# Side-chain replacements in a minibinder against a Methylobacterium JAB domain protein

The starting design was an 83-residue minibinder that laid four strands and their adjoining loops against a JAB domain-containing protein from Methylobacterium. All structures were predicted, and every statement about binding rests on computed assessments of them rather than on measurement.

Target sequence: MTRLAIPRRLLELCVAAADAALPHEEGGILLGSRDGRGDRFVRHVIGSGPGARRARTWLEVDHDWQNRRIRDLADRGGDVAFLADWHSHPDATDAALSRLDVATLAKLAGFTPLGCPDPAMMILFRGADGWRAGAWRLAPGARRPRGVAPVGVEVVDEVTP

Starting binder sequence: MIKVEVIVQKDAVILIYYNEDGEPEYFIYLYDDGELEVETNDDEVLLEGKGEKYIEYWELAKNSDKLTKEEIIEIAEKILKEI

A model of the two together, with the target as the first chain:
């Protein structure tokens, strides 16, 4: 199972955004780098943008704003490979994907100008003790764009001085 | 307003049928071998099949940039009538 490694501080940014958007969905993009095994190392979190439209069960991001944010990060010389979509399911108690989520993942895998052949999707959901995360990718080798496989979310703590 | 989003993949086309409230109500999967699957957003399978008419729908949907929005909706609704 491949990993999505995310610094705790960046995951907390996603959680804070998801919490502030309640009862609506919130989300955005995870950028960073991949290693030779295909593990994903998150370096940047991008939100949905000021033009986003949010509802209880769907989210329309501000694509132009997100593209400008990606360009700005790339111009600063950072690692900005597209790794994953992230978004919240505020009424869910697990990380299960809807058919729309799977179709979105298929679209990202097939047509992204960023050349992301194996994007992930990270879902924030409500557990008994707060927000939790699970992640998915399209099932490998599938002729049909319908199945998903788990991606392990690994929270990385920063070194304390 | 009724809307259909088309996602073209290597061996398949996905039609997402949005209802009047803007919610994704049906997911139609058309495959290049004539297989068809229709599901709800919550993974309920409403229709499965295989046939030459579905290959024709797949070809039309694959080239949906040549079609009007109304023509794409008509294709989706023809398929959905089979449920």
């Amino acid at each position: 199972m491949t990993r999505l490694a995310i610094p705790r501080r960046l995951l907390e940014l996603c959680v804070a955004a998801a919490d502030a958007a309640l009862p609506h969905e919130e989300g955005g993009i995870l950028l960073g780098s991949r290693d030779g095994r295909g593990d994903r190392f998150v370096r940047h979190v991008i939100g949905s943008g000021p033009g986003a439209r949010r509802a209880r069960t769907w989210l329309e991001v501000d694509h132009d704003w997100q593209n400008r944010r990606i360009r700005d990060l790339a111009d600063r010389g950072g690692d900005v490979a597209f790794l994953a979509d992230w978004h919240s399911h505020p009424d869910a108690t697990d990380a299960a994907l809807s058919r729309l989520d799977v179709a979105t993942l298929a679209k990202l895998a097939g047509f992204t100008p960023l050349g992301c052949p194996d994007p992930a999707m990270m879902i924030l959901f409500r557990g008994a003790d707060g927000w939790r995360a699970g992640a998915w990718r399209l099932a490998p080798g599938a002729r049909r764009p319908r199945g998903v496989a788990p991606v392990g979310v690994e929270v990385v703590d920063e070194v304390t001085p | 307003m009724i809307k259909v989003e088309v996602i073209v993949q290597k061996d398949a086309v996905i039609l997402i049928y949005y209802n009047e409230d803007g919610e994704p109500e049906y997911f139609i999967y058309l495959y290049d071998d004539g297989e068809l699957e229709v599901e709800t957003n919550d993974d309920e399978v409403l229709l499965e099949g295989k046939g030459e008419k579905y290959i024709e729908y797949w070809e039309l949907a694959k080239n949906s940039d040549k079609l009007t929005k109304e023509e794409i909706i008509e294709i989706a609704e023809k398929i959905l009538k089979e449920i």

The binder's sheet covered a target helix and an arginine-rich loop. Along the helix, binder I7, Q9 and F27 lay against residues from R99 to K107, and binder E5 paired with K107. Binder N41 formed hydrogen bonds at the start of this helix, where E39 and D43 made salt bridges to target R99. Binder D32, D33 and E35 engaged the loop arginines.

## 1. I16V

Shortening I16 to valine in the binder's second strand left predicted affinity essentially unchanged. Both side chains only grazed target L100 and A103, so the missing methyl group probably had little to contribute. The starting design remained the baseline.

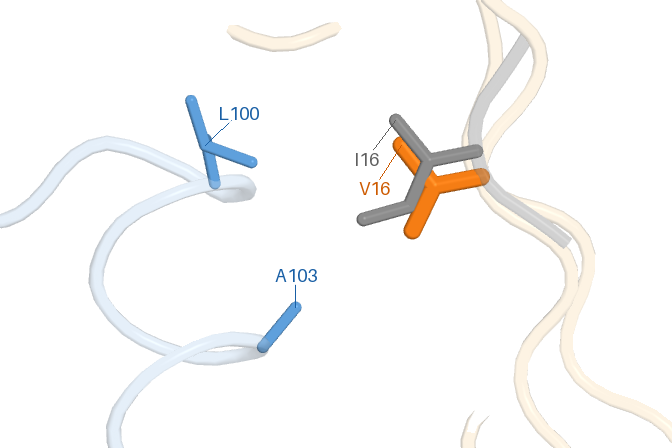
Binder I16V is shown near target L100 and A103, with the old side chain in gray, the new one in orange and target residues in blue. Here and below, any dashes link polar atoms that lie close in one sampled model; only those that persist from model to model count as bonds in the text.

## 2. N41L

The loop replacement N41L was predicted to impair binding and was set aside. The asparagine had hydrogen-bonded to target S98 and the backbone of R99 and L100, and its main chain had also bonded to that of R99. Leucine made only glancing contact with these residues. Although similar in size, it lacks an amide, which suggests that this position depended on polar contacts.

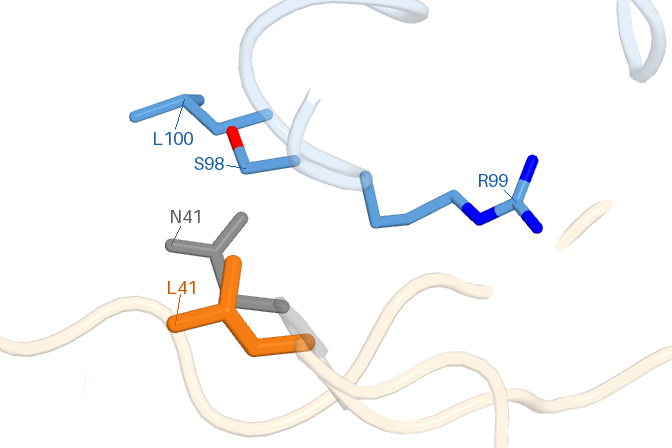
Binder N41L is shown with target S98, R99 and L100.

## 3. D43N

In the same loop, D43N came out ahead in the prediction and became the baseline. The aspartate had rested against target R99 in a salt bridge. Asparagine instead hydrogen-bonded to R99 and the backbone of target L97, while contact with R99 shifted from binder E39 to Y29. Unlike a carboxylate, an amide can donate a hydrogen bond to a backbone carbonyl, which may have outweighed the lost charge pair.

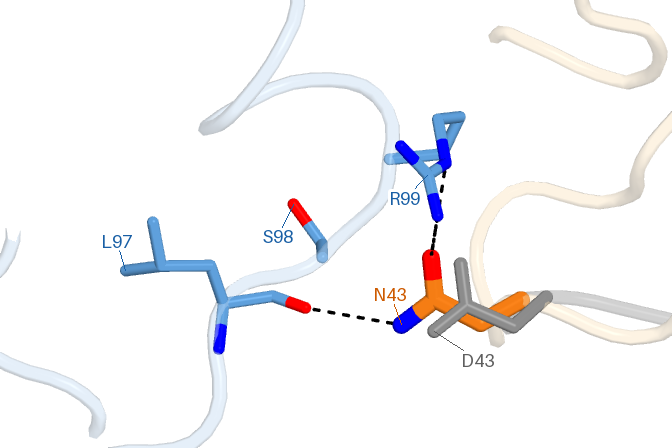
Binder D43N is shown beside target L97, S98 and R99.

## 4. V8I

V8I, in the first strand, was expected to enhance affinity and was carried forward with D43N. Neither valine nor isoleucine touched the target consistently, so the contacts did not explain the gain.

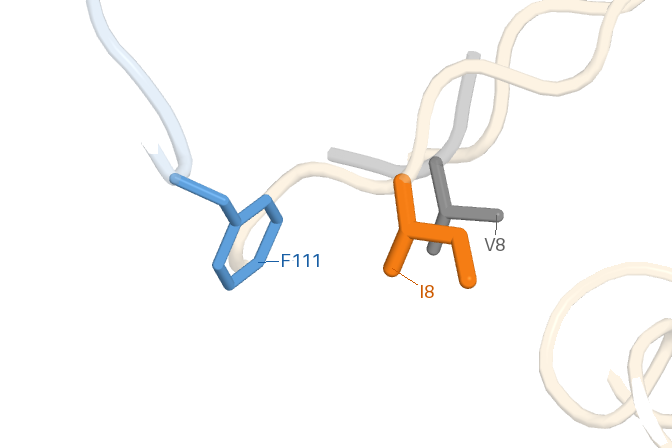
Binder V8I is shown with target F111.

## 5. A12G

The A12G mutant was expected to be a far weaker binder than the baseline. In the second strand, alanine had rested on target P145. Glycine kept no lasting contact, and binder Q9 lost its contact with that proline too. Removing the methyl group probably cost a close nonpolar fit, and the flexibility of glycine may also have loosened the strand.

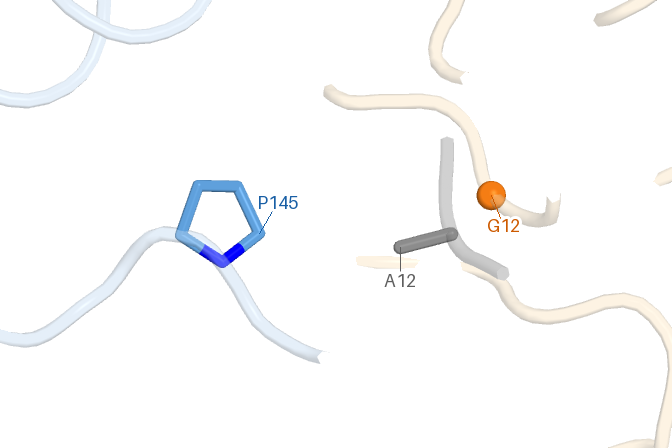
Binder A12G is shown next to target P145.

## 6. F27W

F27W, in the third strand, was computed to be strongly unfavorable. Tryptophan covered the same target residues as phenylalanine, namely R99, L100 and A103, but the surrounding contacts changed. Binder N41 lost its main-chain hydrogen bond with R99, and Y29 exchanged packing on R99 for a hydrogen bond. The larger ring may have displaced its neighbors, and new polar contacts from binder E37 and T40 apparently did not compensate.

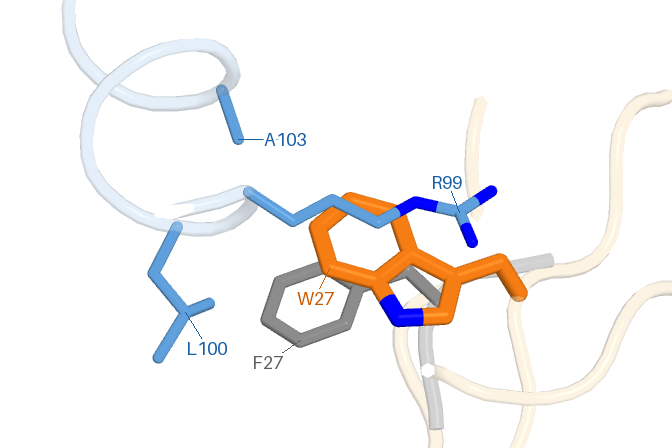
Binder F27W is shown against target R99, L100 and A103.

## 7. Y29L

Further along that strand, Y29L came out behind in the prediction. Tyrosine had spanned target R99 in the helix and P145 and R146 in the loop, whereas leucine reached only R99. The salt bridge from binder E39 to R146 and the hydrogen bond from N43 to R99 also disappeared. The longer aromatic side chain seemed better able to connect the two parts of the site.

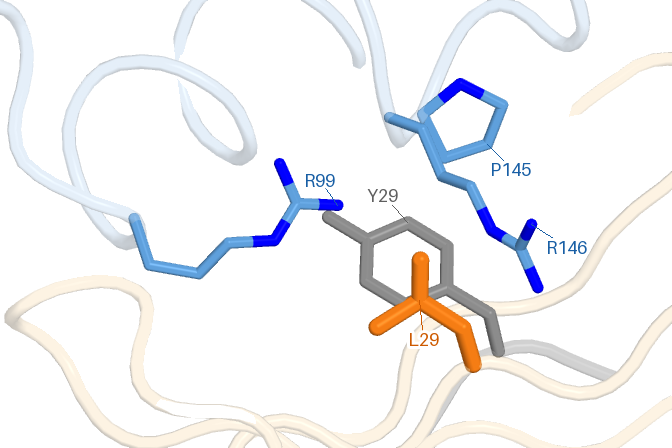
Binder Y29L is shown among target R99, P145 and R146.

## 8. Q9W

Q9W was predicted to improve binding greatly and joined D43N and V8I in the baseline. From the first strand, glutamine had contacted target A106 and P145 and hydrogen-bonded to the A106 backbone. Tryptophan gave up that bond but kept both contacts and extended to A109, L138, R143 and R144. Binder I7 and I14 also gained contacts on the target helix. The broad indole ring probably suited this surface of nonpolar residues and aliphatic arginine stems.

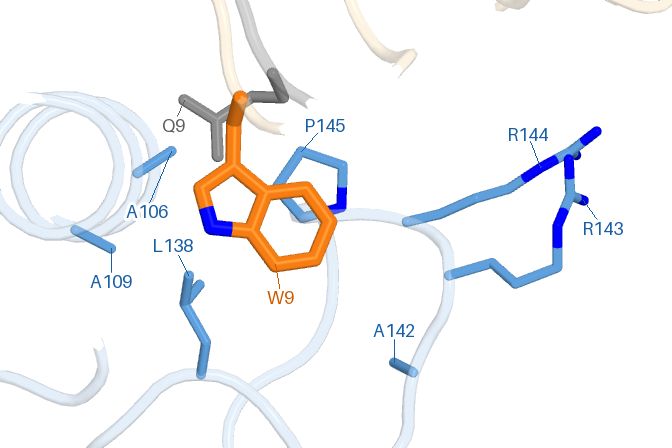
Binder Q9W is shown with target A106, A109, L138 and A142 through P145.

## 9. E37F

The fourth-strand mutant E37F came out level with the baseline in the prediction and was not retained. Phenylalanine lay against target R146 as glutamate had, but without the salt bridge. Either that charge pair contributed little, or an aromatic ring against arginine was a comparable substitute.

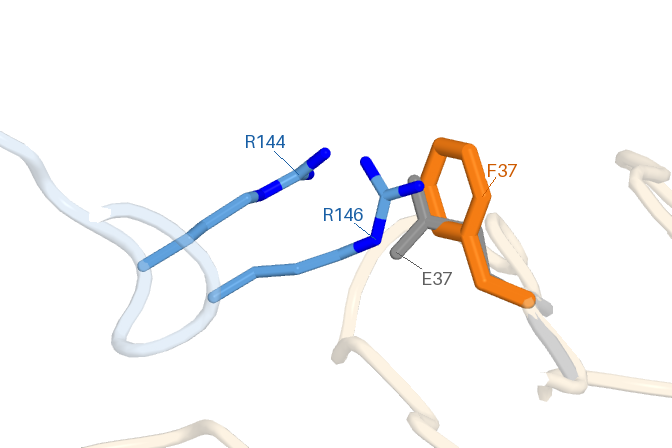
Binder E37F is shown near target R144 and R146.

## 10. N41D

N41D was expected to reduce affinity. Aspartate preserved the hydrogen bonds to the backbone of target R99 and L100, so its own contacts did not account for the decline. Nearby, however, binder N43 lost its bond to target L97, and Y29 and E39 each lost a contact with R99. The added charge may have disturbed this network.

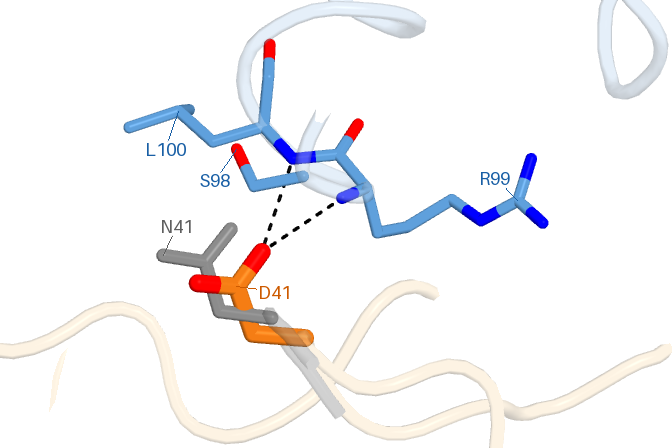
Binder N41D is shown beside target S98, R99 and L100.

## 11. E35I

E35I, in the fourth strand, was computed to be roughly neutral, and the baseline stood. Isoleucine kept the contact with target R144 but could not form glutamate's salt bridge. Binder E37 paired with R144 instead, which may have offset the loss.

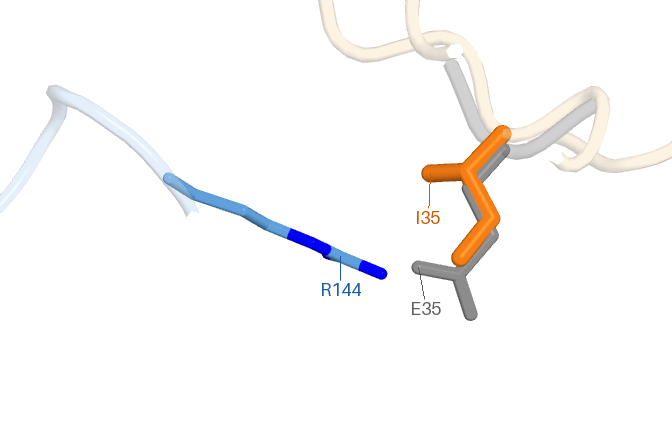
Binder E35I is shown with target R144.

## 12. P24I

The prediction placed the loop mutant P24I behind the baseline. Isoleucine settled against target L100, which proline had only brushed, and new contacts appeared at target A142 and P145. Yet binder F27 lost contact with target A103, and Y29 disengaged from R99. Proline restricts the backbone, so it may have helped to position the following strand.

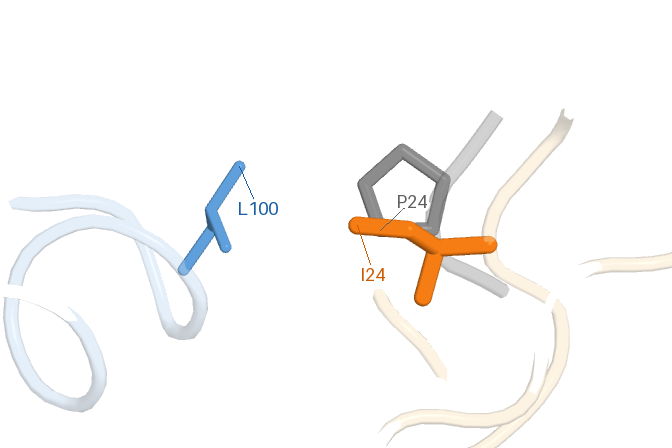
Binder P24I is shown next to target L100.

## 13. W9S

W9S was predicted to impair binding severely. Of the six target residues that tryptophan had covered, serine approached only A106, and binder I7 also lost contact there. Binder D33 and E35 gained salt bridges to target R143, but these apparently could not replace the surface left uncovered by a small polar side chain.

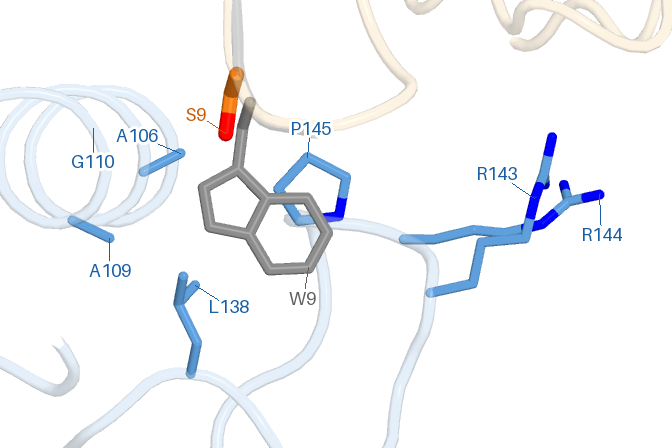
Binder W9S is shown with target A106, A109, G110, L138 and R143 through P145.

## 14. W9M

The W9M mutant was expected to be a much weaker binder. Methionine retained target A106 and P145 but missed A109, L138, R143 and R144, and binder I7 and I14 lost helix contacts. Hydrophobicity alone thus seemed insufficient. Taken with glutamine and serine, this pointed to the size and flat shape of tryptophan as its advantage.

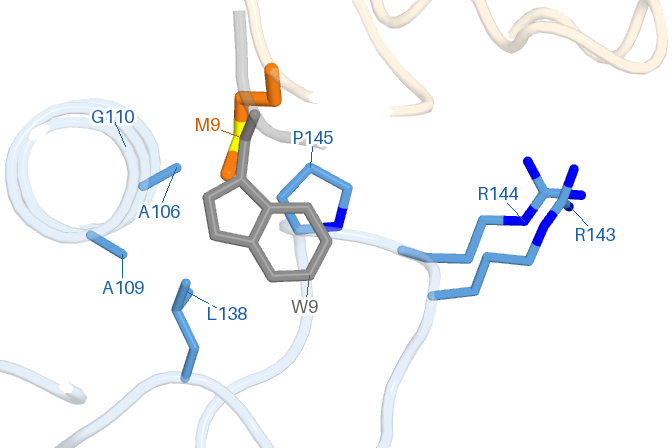
Binder W9M is shown among target A106, A109, G110, L138 and R143 through P145.

## 15. N41S

N41S was computed to be unfavorable. Serine lost the hydrogen bonds to the backbone of target R99 and L100, and binder Y29 lost its contacts with R99 and P145. Although polar, serine was probably too short to reproduce the geometry of asparagine.

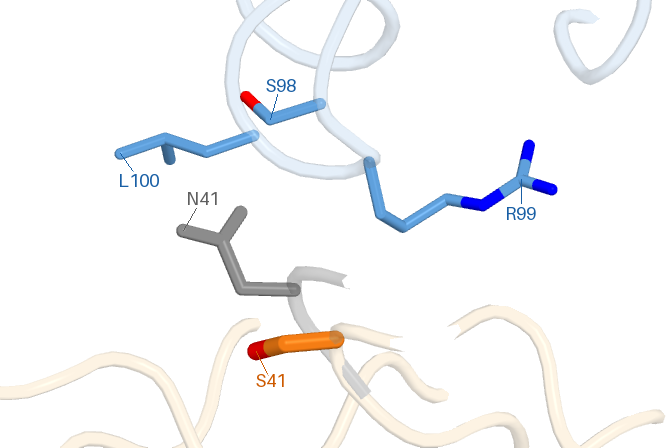
Binder N41S is shown near target S98, R99 and L100.

## The resulting design and the target's preferences

The best design combined V8I, Q9W and D43N. Its interface was modelled with confidence, and it was expected to be a far stronger binder than the starting design.

Final binder sequence: MIKVEVIIWKDAVILIYYNEDGEPEYFIYLYDDGELEVETNDNEVLLEGKGEKYIEYWELAKNSDKLTKEEIIEIAEKILKEI

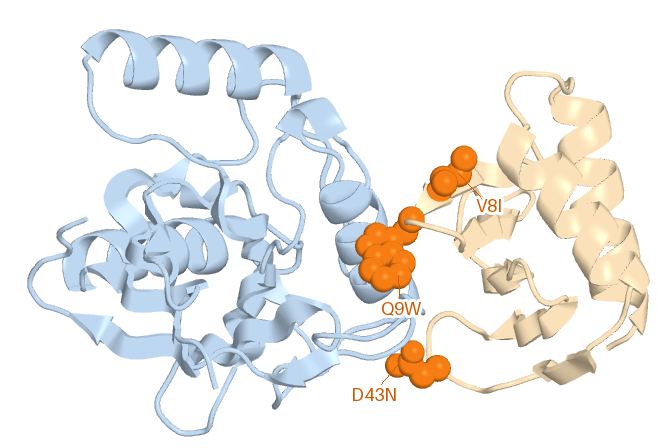
The final complex is shown with the target in pale blue, the binder in pale orange and the V8I, Q9W and D43N side chains as orange spheres.

The predictions most clearly favored tryptophan at binder position 9, spanning the surface between target A106, L138 and P145, with alanine at position 12 against the same proline. In the third strand, they favored phenylalanine at 27 on the target helix and tyrosine at 29 linking helix and loop. Around target L97 to L100, neutral amides at 41 and 43 were preferred to aspartate. Isoleucine at 8 and proline at 24 were also favored despite little direct contact.

The salt bridges from binder E35 and E37 could each be given up singly without predicted cost, and position 16 tolerated valine. The changes to avoid, according to the predictions, were smaller side chains at 9, glycine at 12, isoleucine at 24, tryptophan at 27, leucine at 29, and a nonpolar, acidic or shorter residue at 41.